The target is cleavage and polyadenylation specificity factor subunit 5 from Rozella allomycis.

Target sequence: MSVIFPLSNYFIGVKDIVSDDYLSSRKKIEQLEKDYPTLGLHVSVEAVIVAHEHNHPLIFTPGGFLKIGEDEVEGLKRILNDLLAPVNETIEWEIGEVISHWWRPHFTMDMYPYPLPHIKQQKELKKVFLVGLPEKCTFSVPKAFKVAAVPMIDVYENRANFGAIISSIPHVLSRFQFVFA

Starting minibinder sequence: GSNIVFIPLGSSELISEIADVLSSSKSKEDILKFFDEAIKKNKDEKYVKRLKKLRNNVFISPTGKIYLIGDPDDFSDEELEKLLKELKEYKKKQ

A model of the two together, with the target as the first chain:
């Protein structure tokens, strides 16, 4: 049983970004291809963060790559704070369980929910976590980013527009009971 | 909030500015009209192909929100600057 709070509990401000390390999905794959011969399998983490508007669940899915040897929970907190925490602050994220795994078999956009058996060397493993918010907090979003919480029903069965990972979230979350505060 | 949701597959201040101008649109028809006018007046086949791809990604969801989902890597920085300029000019004529 998970409590989720109204989106109106959260103030969203703007901050100046101090790092331009964020890469587009295509640029991330190009970097992965350059690094893979040396570093091998890359692990990425993604949060599924849930709030609601009048009992309609909204989702937001930030993520990024772990550093080499980085603990996945600490890495996810780092990524989330870098993107969303006010300058010189942290947000008290409640990192929940891994709710799905996705494997990248090639240096392409394609990811699969299981490692393809004919591919001996997966390129990336993405772990998707359910992440809880404190009852209220302030977010600060870098100027260069546009962040939106989208209604869960908008991604439902909409792989063509949202891709396999995001469109699967409503089904993956169906085993959880959310209490709408 | 905005009826228009831009989901970035990458980010930059150019992309953020384009998203801001698009989010001020009043309807899906207004957005599509902009793309149709831009496609008609431009001669660069690669740019026009990318505009058509972006136009085809505009949709209305079950909640009535208007989504524009784009891969900014399809566009060069020069093309993004051009798109932003054309959007601002279109909005001035409104």
């Amino acid at each position: 049983m998970s409590v989720i709070f109204p989106l109106s509990n959260y103030f969203i401000g703007v901050k100046d970004i101090v790092s331009d390390d964020y890469l587009s999905s295509r640029k991330k794959i190009e970097q992965l291809e350059k690094d893979y011969p040396t570093l091998g399998l890359h692990v990425s983490v993604e949060a599924v963060i849930v709030a609601h508007e009048h009992n309609h669940p909204l989702i937001f899915t930030p993520g990024g790559f772990l550093k080499i040897g980085e603990d996945e929970v600490e890495g996810l907190k780092r990524i989330l704070n870098d993107l969303l925490a006010p300058v010189n602050e942290t947000i008290e994220w409640e990192i929940g369980e891994v709710i799905s795994h996705w494997w990248r078999p090639h240096f392409t956009m394609d990811m699969y929910p299981y490692p393809l058996p004919h591919i001996k060397q997966q390129k990336e493993l993405k772990k998707v976590f359910l992440v809880g918010l404190p009852e209220k907090c302030t977010f600060s979003v870098p100027k260069a980013f546009k962040v939106a919480a989208v209604p869960m029903i908008d991604v439902y069965e909409n792989r063509a527009n949202f891709g396999a990972i995001i469109s699967s979230i409503p089904h993956v979350l169906s085993r959880f009971q959310f209490v709408f505060a | 909030g905005s009826n228009i949701v831009f989901i970035p597959l990458g980010s930059s201040e150019l992309i953020s500015e384009i998203a801001d101008v698009l989010s001020s649109s009043k309807s899906k028809e207004d957005i599509l009209k902009f793309f149709d006018e831009a496609i008609k007046k431009n001669k660069d086949e690669k740019y026009v192909k990318r505009l058509k791809k972006l136009r085809n990604n505009v949709f209305i969801s079950p909640t009535g929100k208007i989504y524009l989902i784009g891969d900014p890597d399809d566009f060069s920085d020069e093309e993004l600057e051009k798109l932003l300029k054309e959007l601002k000019e279109y909005k001035k004529k409104q």

All structures and binding changes described here are computational predictions, not experimental observations.

The first candidate changed two binder loop residues, serine 11 to glycine and serine 12 to leucine. Ser11 had rested against the target's Tyr22 and Phe145, while Ser12 only grazed target Ala144. Computed binding went down. Gly11 held no steady contact, and the larger Leu12 made no more of Ala144 than serine had. Either replacement could have been responsible.

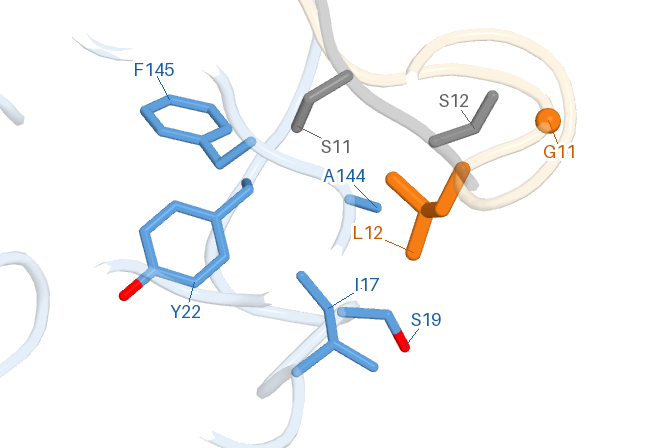
Serine 11 to glycine and serine 12 to leucine near target Tyr22, Ala144 and Phe145, with old side chains gray, new ones orange and target residues blue. Only one of the repeated predictions is pictured each time, with dashes for its possible hydrogen bonds; the text counts only contacts that most of the models share.

The second candidate took threonine 63 to serine and lysine 65 to arginine. Both old residues touched target Pro151, and Thr63 also leaned on and hydrogen-bonded to target Asp154. Computed binding went up, and this became the parent sequence. Ser63 kept the hydrogen bonds, strand residue Arg65 added one to the backbone of target Ala149, and binder Pro62 now met target Ile153. Arginine's long reach and hydrogen-bond donors may have suited that backbone, although the two replacements were never separated.

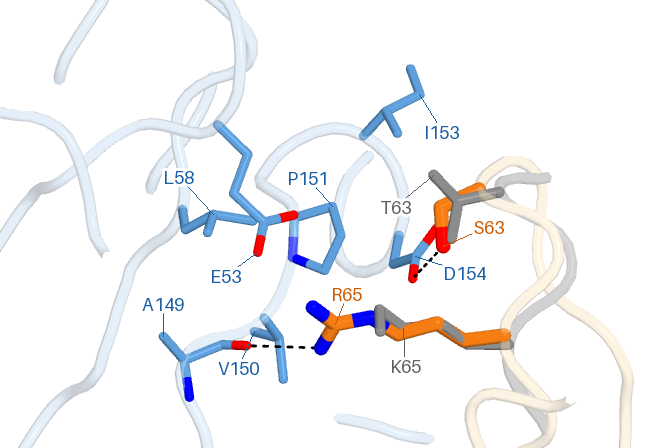
Threonine 63 to serine and lysine 65 to arginine beside target Ala149, Pro151, Ile153 and Asp154.

Next came serine 16 to proline, in the binder's first helix. The serine hydrogen-bonded to the backbone of target Lys143 and lay against Ala144 and Lys146. The replacement was predicted to be harmful. Only the Ala144 contact survived. Proline has no hydroxyl to offer and fits poorly within helices, and both properties probably mattered.

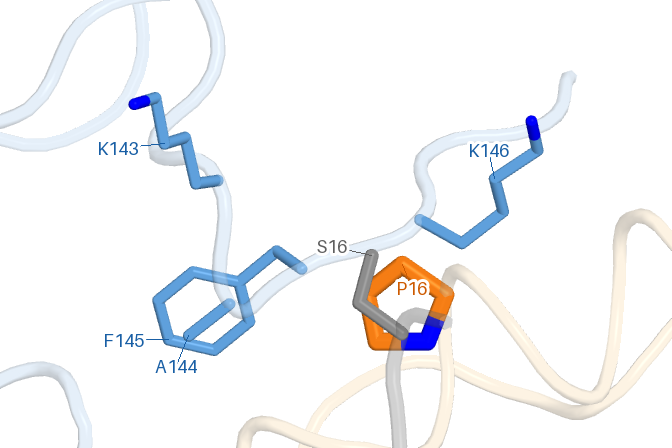
Serine 16 to proline beside target Lys143, Ala144 and Lys146.

Candidate four combined glutamate 13 to tyrosine with aspartate 73 to glutamate. Glu13 touched target Ala144, and loop residue Asp73 hydrogen-bonded to target Ser24 and Arg26. Computed binding fell. Tyr13 lay against target Lys143 instead, while Glu73 touched target Ser24 and Lys27 without hydrogen bonds. An extra methylene preserves charge but moves the carboxylate, which may have contributed.

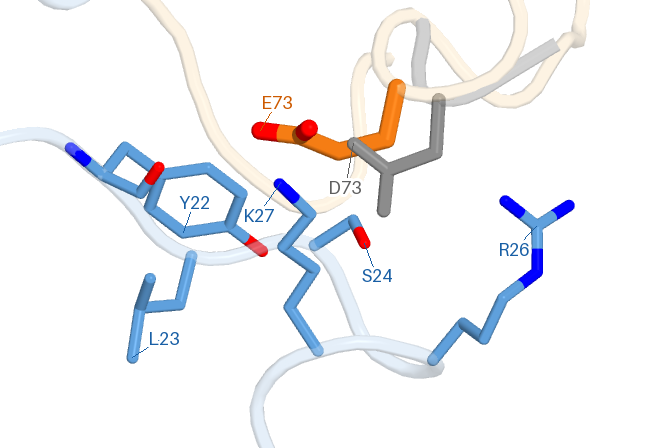
Aspartate 73 to glutamate near target Ser24, Arg26 and Lys27.

The fifth candidate carried leucine 9 to glutamine, serine 63 to asparagine and aspartate 71 to tyrosine. Leu9 bonded through its backbone to target Ser25, Ser63 hydrogen-bonded to target Asp154, and Asp71 formed a salt bridge with target Arg26. The combination was predicted to be very harmful. The binder could not be placed reliably, so no new contacts could be read. Tyrosine cannot supply aspartate's charge, but that was only one possible cause.

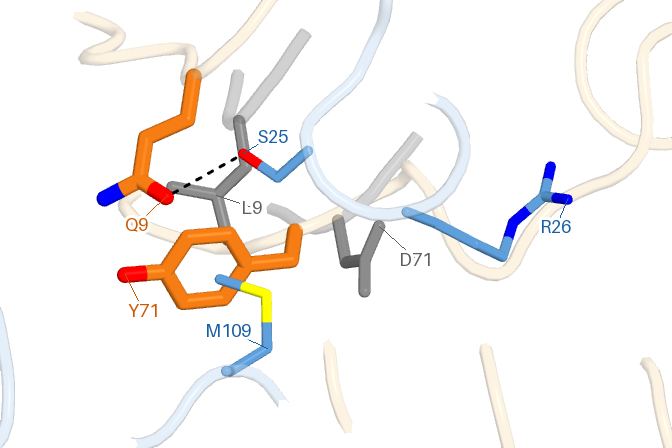
Leucine 9 to glutamine and aspartate 71 to tyrosine near target Ser25, Arg26 and Met109.

Serine 11 to glycine was then tried alone, at a point when the serine touched target Phe145. It was predicted to be harmless, and the parent sequence was retained. Gly11 merely brushed target Tyr22, Ala144 and Phe145. The serine side chain thus seemed dispensable, which cast suspicion on Leu12, or the pairing, in the first candidate, although the parent sequence had since changed.

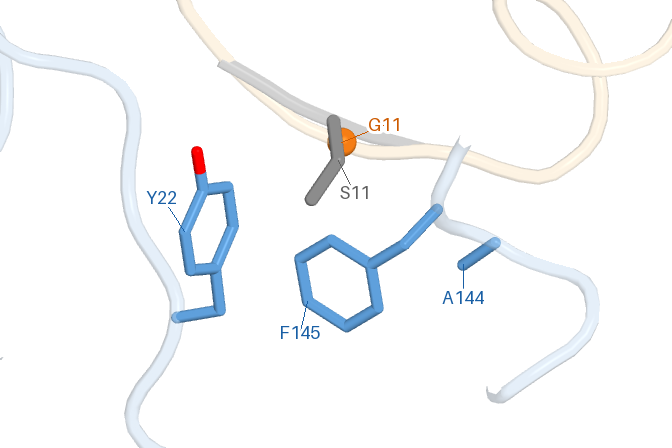
Serine 11 to glycine near target Tyr22, Ala144 and Phe145.

Candidate seven lengthened two acids, aspartate 73 to glutamate and aspartate 74 to glutamate. Asp73 hydrogen-bonded to target Ser24 and Arg26, and Asp74 was salt-bridged to that arginine. Computed binding went down. Glu73 again lost its hydrogen bonds, and Glu74 hardly reached Arg26. Elsewhere, binder Ser11 picked up target Ala144 while Ser16 let go of target Lys146. With charge unchanged, the result suggested that the loop's acids needed precise placement.

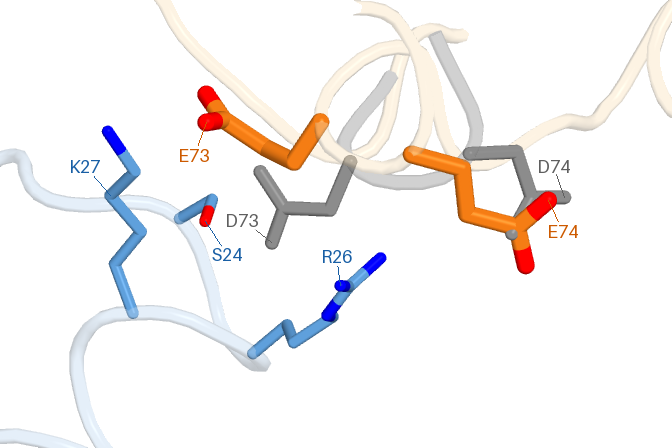
Aspartate 73 to glutamate and aspartate 74 to glutamate beside target Ser24, Arg26 and Lys27.

The eighth candidate changed phenylalanine 6 to valine in the binder's first strand, where the ring had no lasting contact with the target. The replacement was predicted to be helpful and entered the parent sequence. Val6 made no steady contact either, but binder Pro8 now touched target Lys146. Valine favors strands and may have adjusted how this segment sat, though the contacts offered no direct explanation.

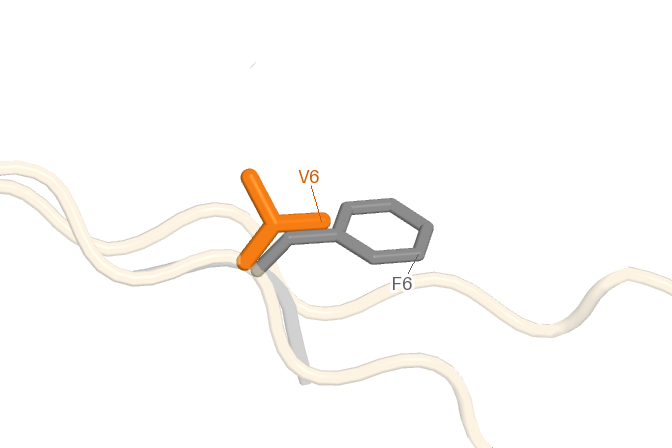
Phenylalanine 6 to valine, with no target residue near enough to draw.

Candidate nine brought together serine 11 to proline, serine 16 to glycine and proline 72 to tyrosine. Ser11 touched target Ala144 and Phe145, Ser16 held the backbone of target Lys143 and touched Ala144 and Lys146, and Pro72 had no regular partner. Computed binding dropped sharply. Pro11 lay against target Tyr22 and Phe145, Tyr72 found no partner, and Gly16 only skimmed Lys146. Losing the Ser16 hydrogen bond echoed the third candidate, but moving prolines into and out of loops could also have disturbed the backbone.

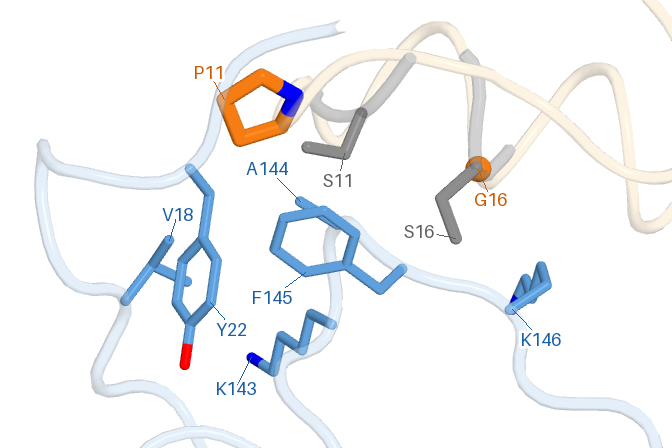
Serine 11 to proline and serine 16 to glycine near target Tyr22, Lys143, Ala144, Phe145 and Lys146.

The tenth candidate paired leucine 9 to tyrosine with aspartate 73 to arginine. Leu9 was then only lightly touching target Ser24 and Ser25, while Asp73 hydrogen-bonded to Ser24 and Arg26. Computed binding went down a long way. Tyr9 had no stable contact, Arg73 kept only its backbone bond to Arg26, and binder Asp71 lost its salt bridge. A positive charge beside target Arg26 plausibly unsettled the acidic loop, although the tyrosine may have shared the blame.

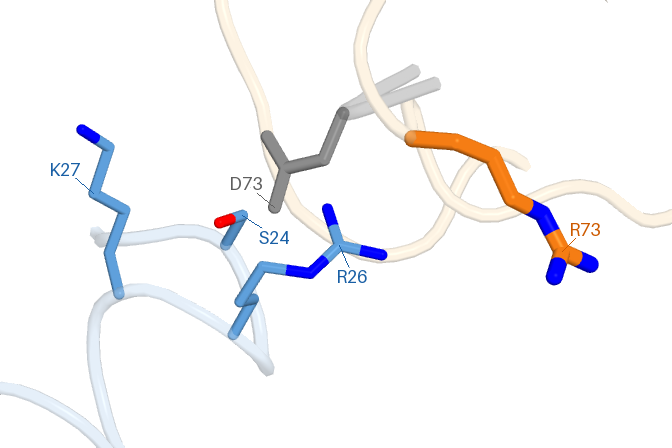
Aspartate 73 to arginine near target Ser24, Arg26 and Lys27.

Glutamate 13 to aspartate and tyrosine 67 to isoleucine followed. Glu13 touched target Lys143 and Ala144, close to the like charge of target Asp16. Tyr67, on the binder's third strand, lay against target Val150, Asp154 and Phe162 and hydrogen-bonded to the aspartate. The pair was predicted to be severely harmful, and no dependable binding arrangement emerged. Isoleucine is hydrophobic but lacks both ring and hydroxyl, making it the likelier, though unproven, cause.

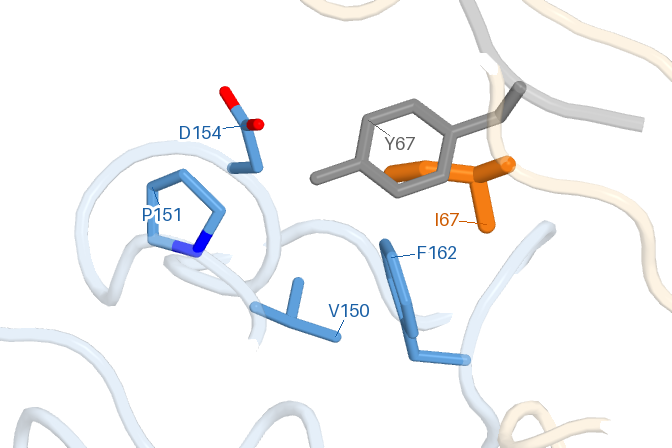
Tyrosine 67 to isoleucine beside target Val150, Pro151, Asp154 and Phe162.

Candidate twelve contained serine 16 to glutamate, alanine 19 to glutamine and proline 62 to arginine. Ser16 bonded to the backbone of target Lys143, Ser16 and Ala19 both touched target Lys146, and Pro62 met target Ile153. Computed binding fell steeply. Gln19 and Arg62 kept the old contacts, Arg62 added a hydrogen bond to the backbone of target Tyr156, and binder Asp73 gained a salt bridge to target Arg26. However, Glu16 lost its hydrogen bond and binder Glu13 left target Ala144. A poorer seat for the first helix may have outweighed the additions.

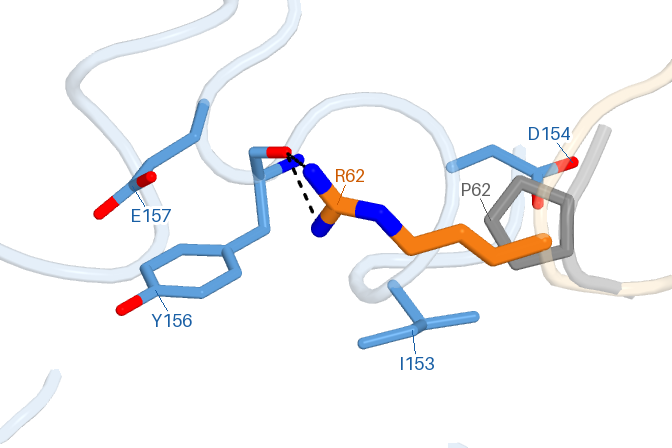
Proline 62 to arginine near target Ile153, Tyr156 and Glu157.

The thirteenth candidate changed only tyrosine 67 to asparagine, at the residue spanning target Val150, Asp154 and Phe162. This was predicted to be very harmful, and the binder's position became uncertain. Asparagine can form hydrogen bonds but is short and offers little nonpolar surface. Together with the isoleucine candidate, this suggested that the site needed tyrosine's combination of reach, ring and polar tip.

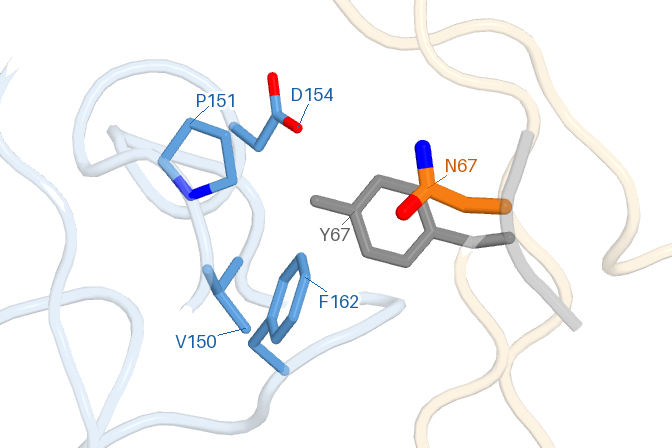
Tyrosine 67 to asparagine beside target Val150, Pro151, Asp154 and Phe162.

Candidate fourteen introduced alanine 19 to valine, serine 23 to glutamate and serine 61 to alanine. Ala19 touched target Lys146, Ser23 had no steady partner, and Ser61 hydrogen-bonded to target Asp154. Computed binding rose, and all three joined the parent sequence. Val19 stayed on Lys146, Glu23 remained unengaged, and Ala61 touched Asp154 without the bond, which was apparently expendable. Binder Leu9 regained its backbone bond to target Ser25, while Pro8 left Lys146. Valine may have covered the lysine's hydrocarbon stem better, but no replacement could be credited individually.

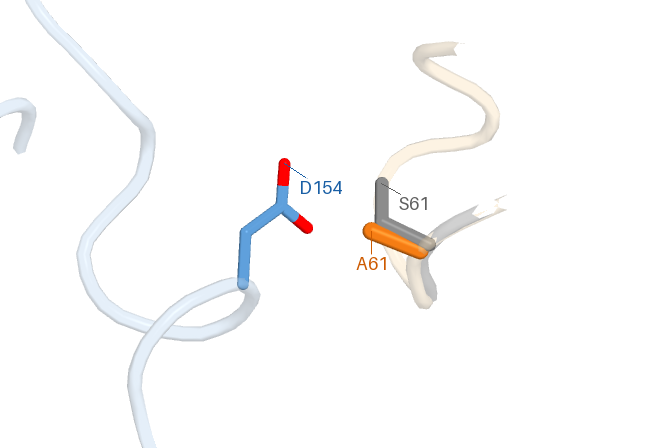
Serine 61 to alanine beside target Asp154.

Then came valine 19 to glutamate, at that same contact with target Lys146. Computed binding went down heavily. Although an acid might seem a natural partner for lysine, Glu19 made no steady contact and the binder shifted. Binder Ser12 and Glu13 lost their hold on target Ala144, and Ser16 lost its bond to target Lys143. Position 19 appeared to suit an uncharged side chain, perhaps because neighboring binder Asp20 already paired with the lysine's charge.

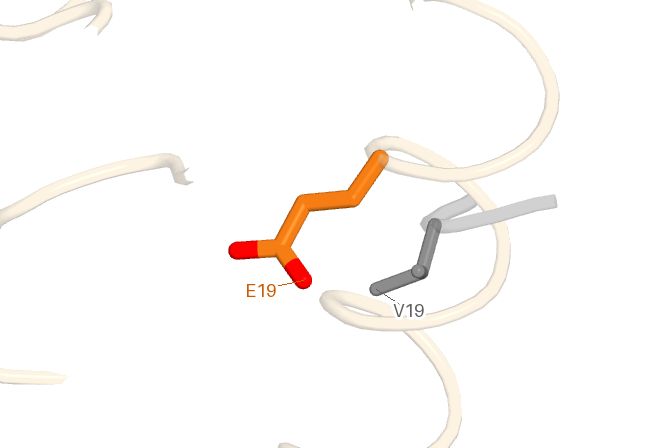
Valine 19 to glutamate, with the parent binder overlaid on the candidate's pose and no target residue near enough to draw.

The sixteenth candidate changed serine 11 to valine, where serine rested on target Phe145. The replacement was predicted to be harmful, even though Val11 touched target Tyr22 and Ala144 as well as Phe145. The wider contact did not explain the loss. Since glycine had been tolerated, a branched side chain may have crowded or strained this loop.

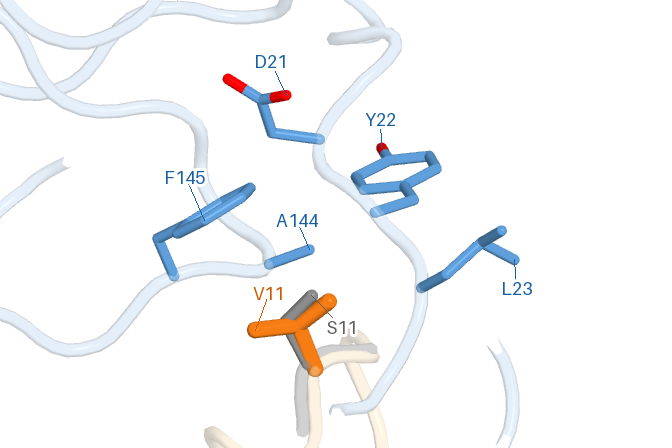
Valine replacing serine 11 near target Tyr22, Ala144 and Phe145.

Candidate seventeen joined valine 5 to glycine with aspartate 73 to phenylalanine. Val5 grazed target Ala148, and Asp73 hydrogen-bonded to target Ser24 and lay against Arg26. Computed binding declined greatly. In a shifted pose, Gly5 formed a backbone bond with Ala148, and binder Ile4, Ile7 and Leu9 met target Ile166, Lys146 and Ala144, respectively. Phe73 held nothing, and binder Leu9, Ser11 and Ser12 lost their former partners. A loosened strand, the missing acid or both could have caused the move.

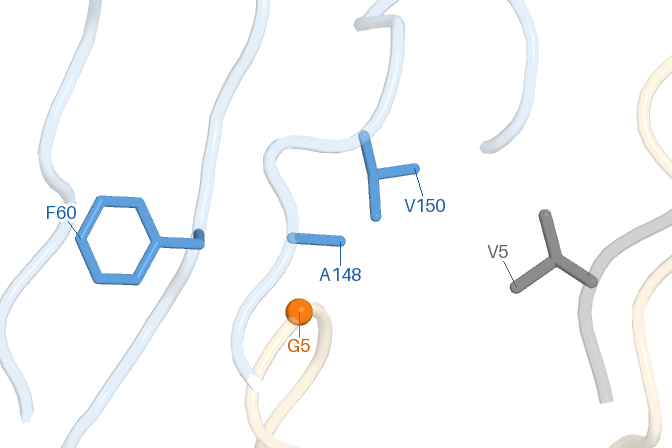
Valine 5 to glycine near target Phe60, Ala148 and Val150, with the parent binder overlaid on the candidate's pose.

The best design overall was the fourteenth candidate, which carried Val6, Val19, Glu23, Ala61, Ser63 and Arg65. Its predicted binding was far above that of the starting design, and its interface was modelled with confidence.

Final sequence: GSNIVVIPLGSSELISEIVDVLESSKSKEDILKFFDEAIKKNKDEKYVKRLKKLRNNVFIAPSGRIYLIGDPDDFSDEELEKLLKELKEYKKKQ

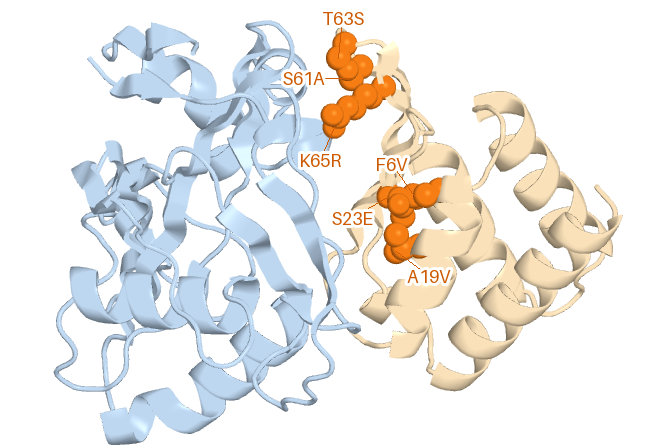
The final complex, with the target pale blue, the binder pale orange and side chains that differ from the start shown as orange spheres.

The predictions favored a binder that engaged three regions of this target. Around target Val150, Asp154 and Phe162, they favored tyrosine at position 67, supported by hydrophobic Phe59 and Ile69, which were never varied. Nearby, the best design had a small residue at 61, a hydroxyl at 63 for Asp154, and arginine at 65 reaching the backbone of target Ala149.

Along target Lys143 to Lys146, they favored serine at 16 for its hydrogen bond, a compact nonpolar residue at 19 beside the salt-bridging Asp20, and serine or glycine at 11. Around target Ser24 to Arg26, they favored short acids at 71, 73 and 74, with Leu9 bonding through its backbone. Away from direct contact, valine was preferred to phenylalanine at 6.

The replacements to avoid on their own evidence were proline at 16, glutamate at 19, valine at 11 and asparagine at 67. Lengthening, reversing or removing the acidic loop's charges also accompanied lower computed binding, though always in combinations. New contacts alone were a poor guide, and the predictions generally favored keeping the established ones in place.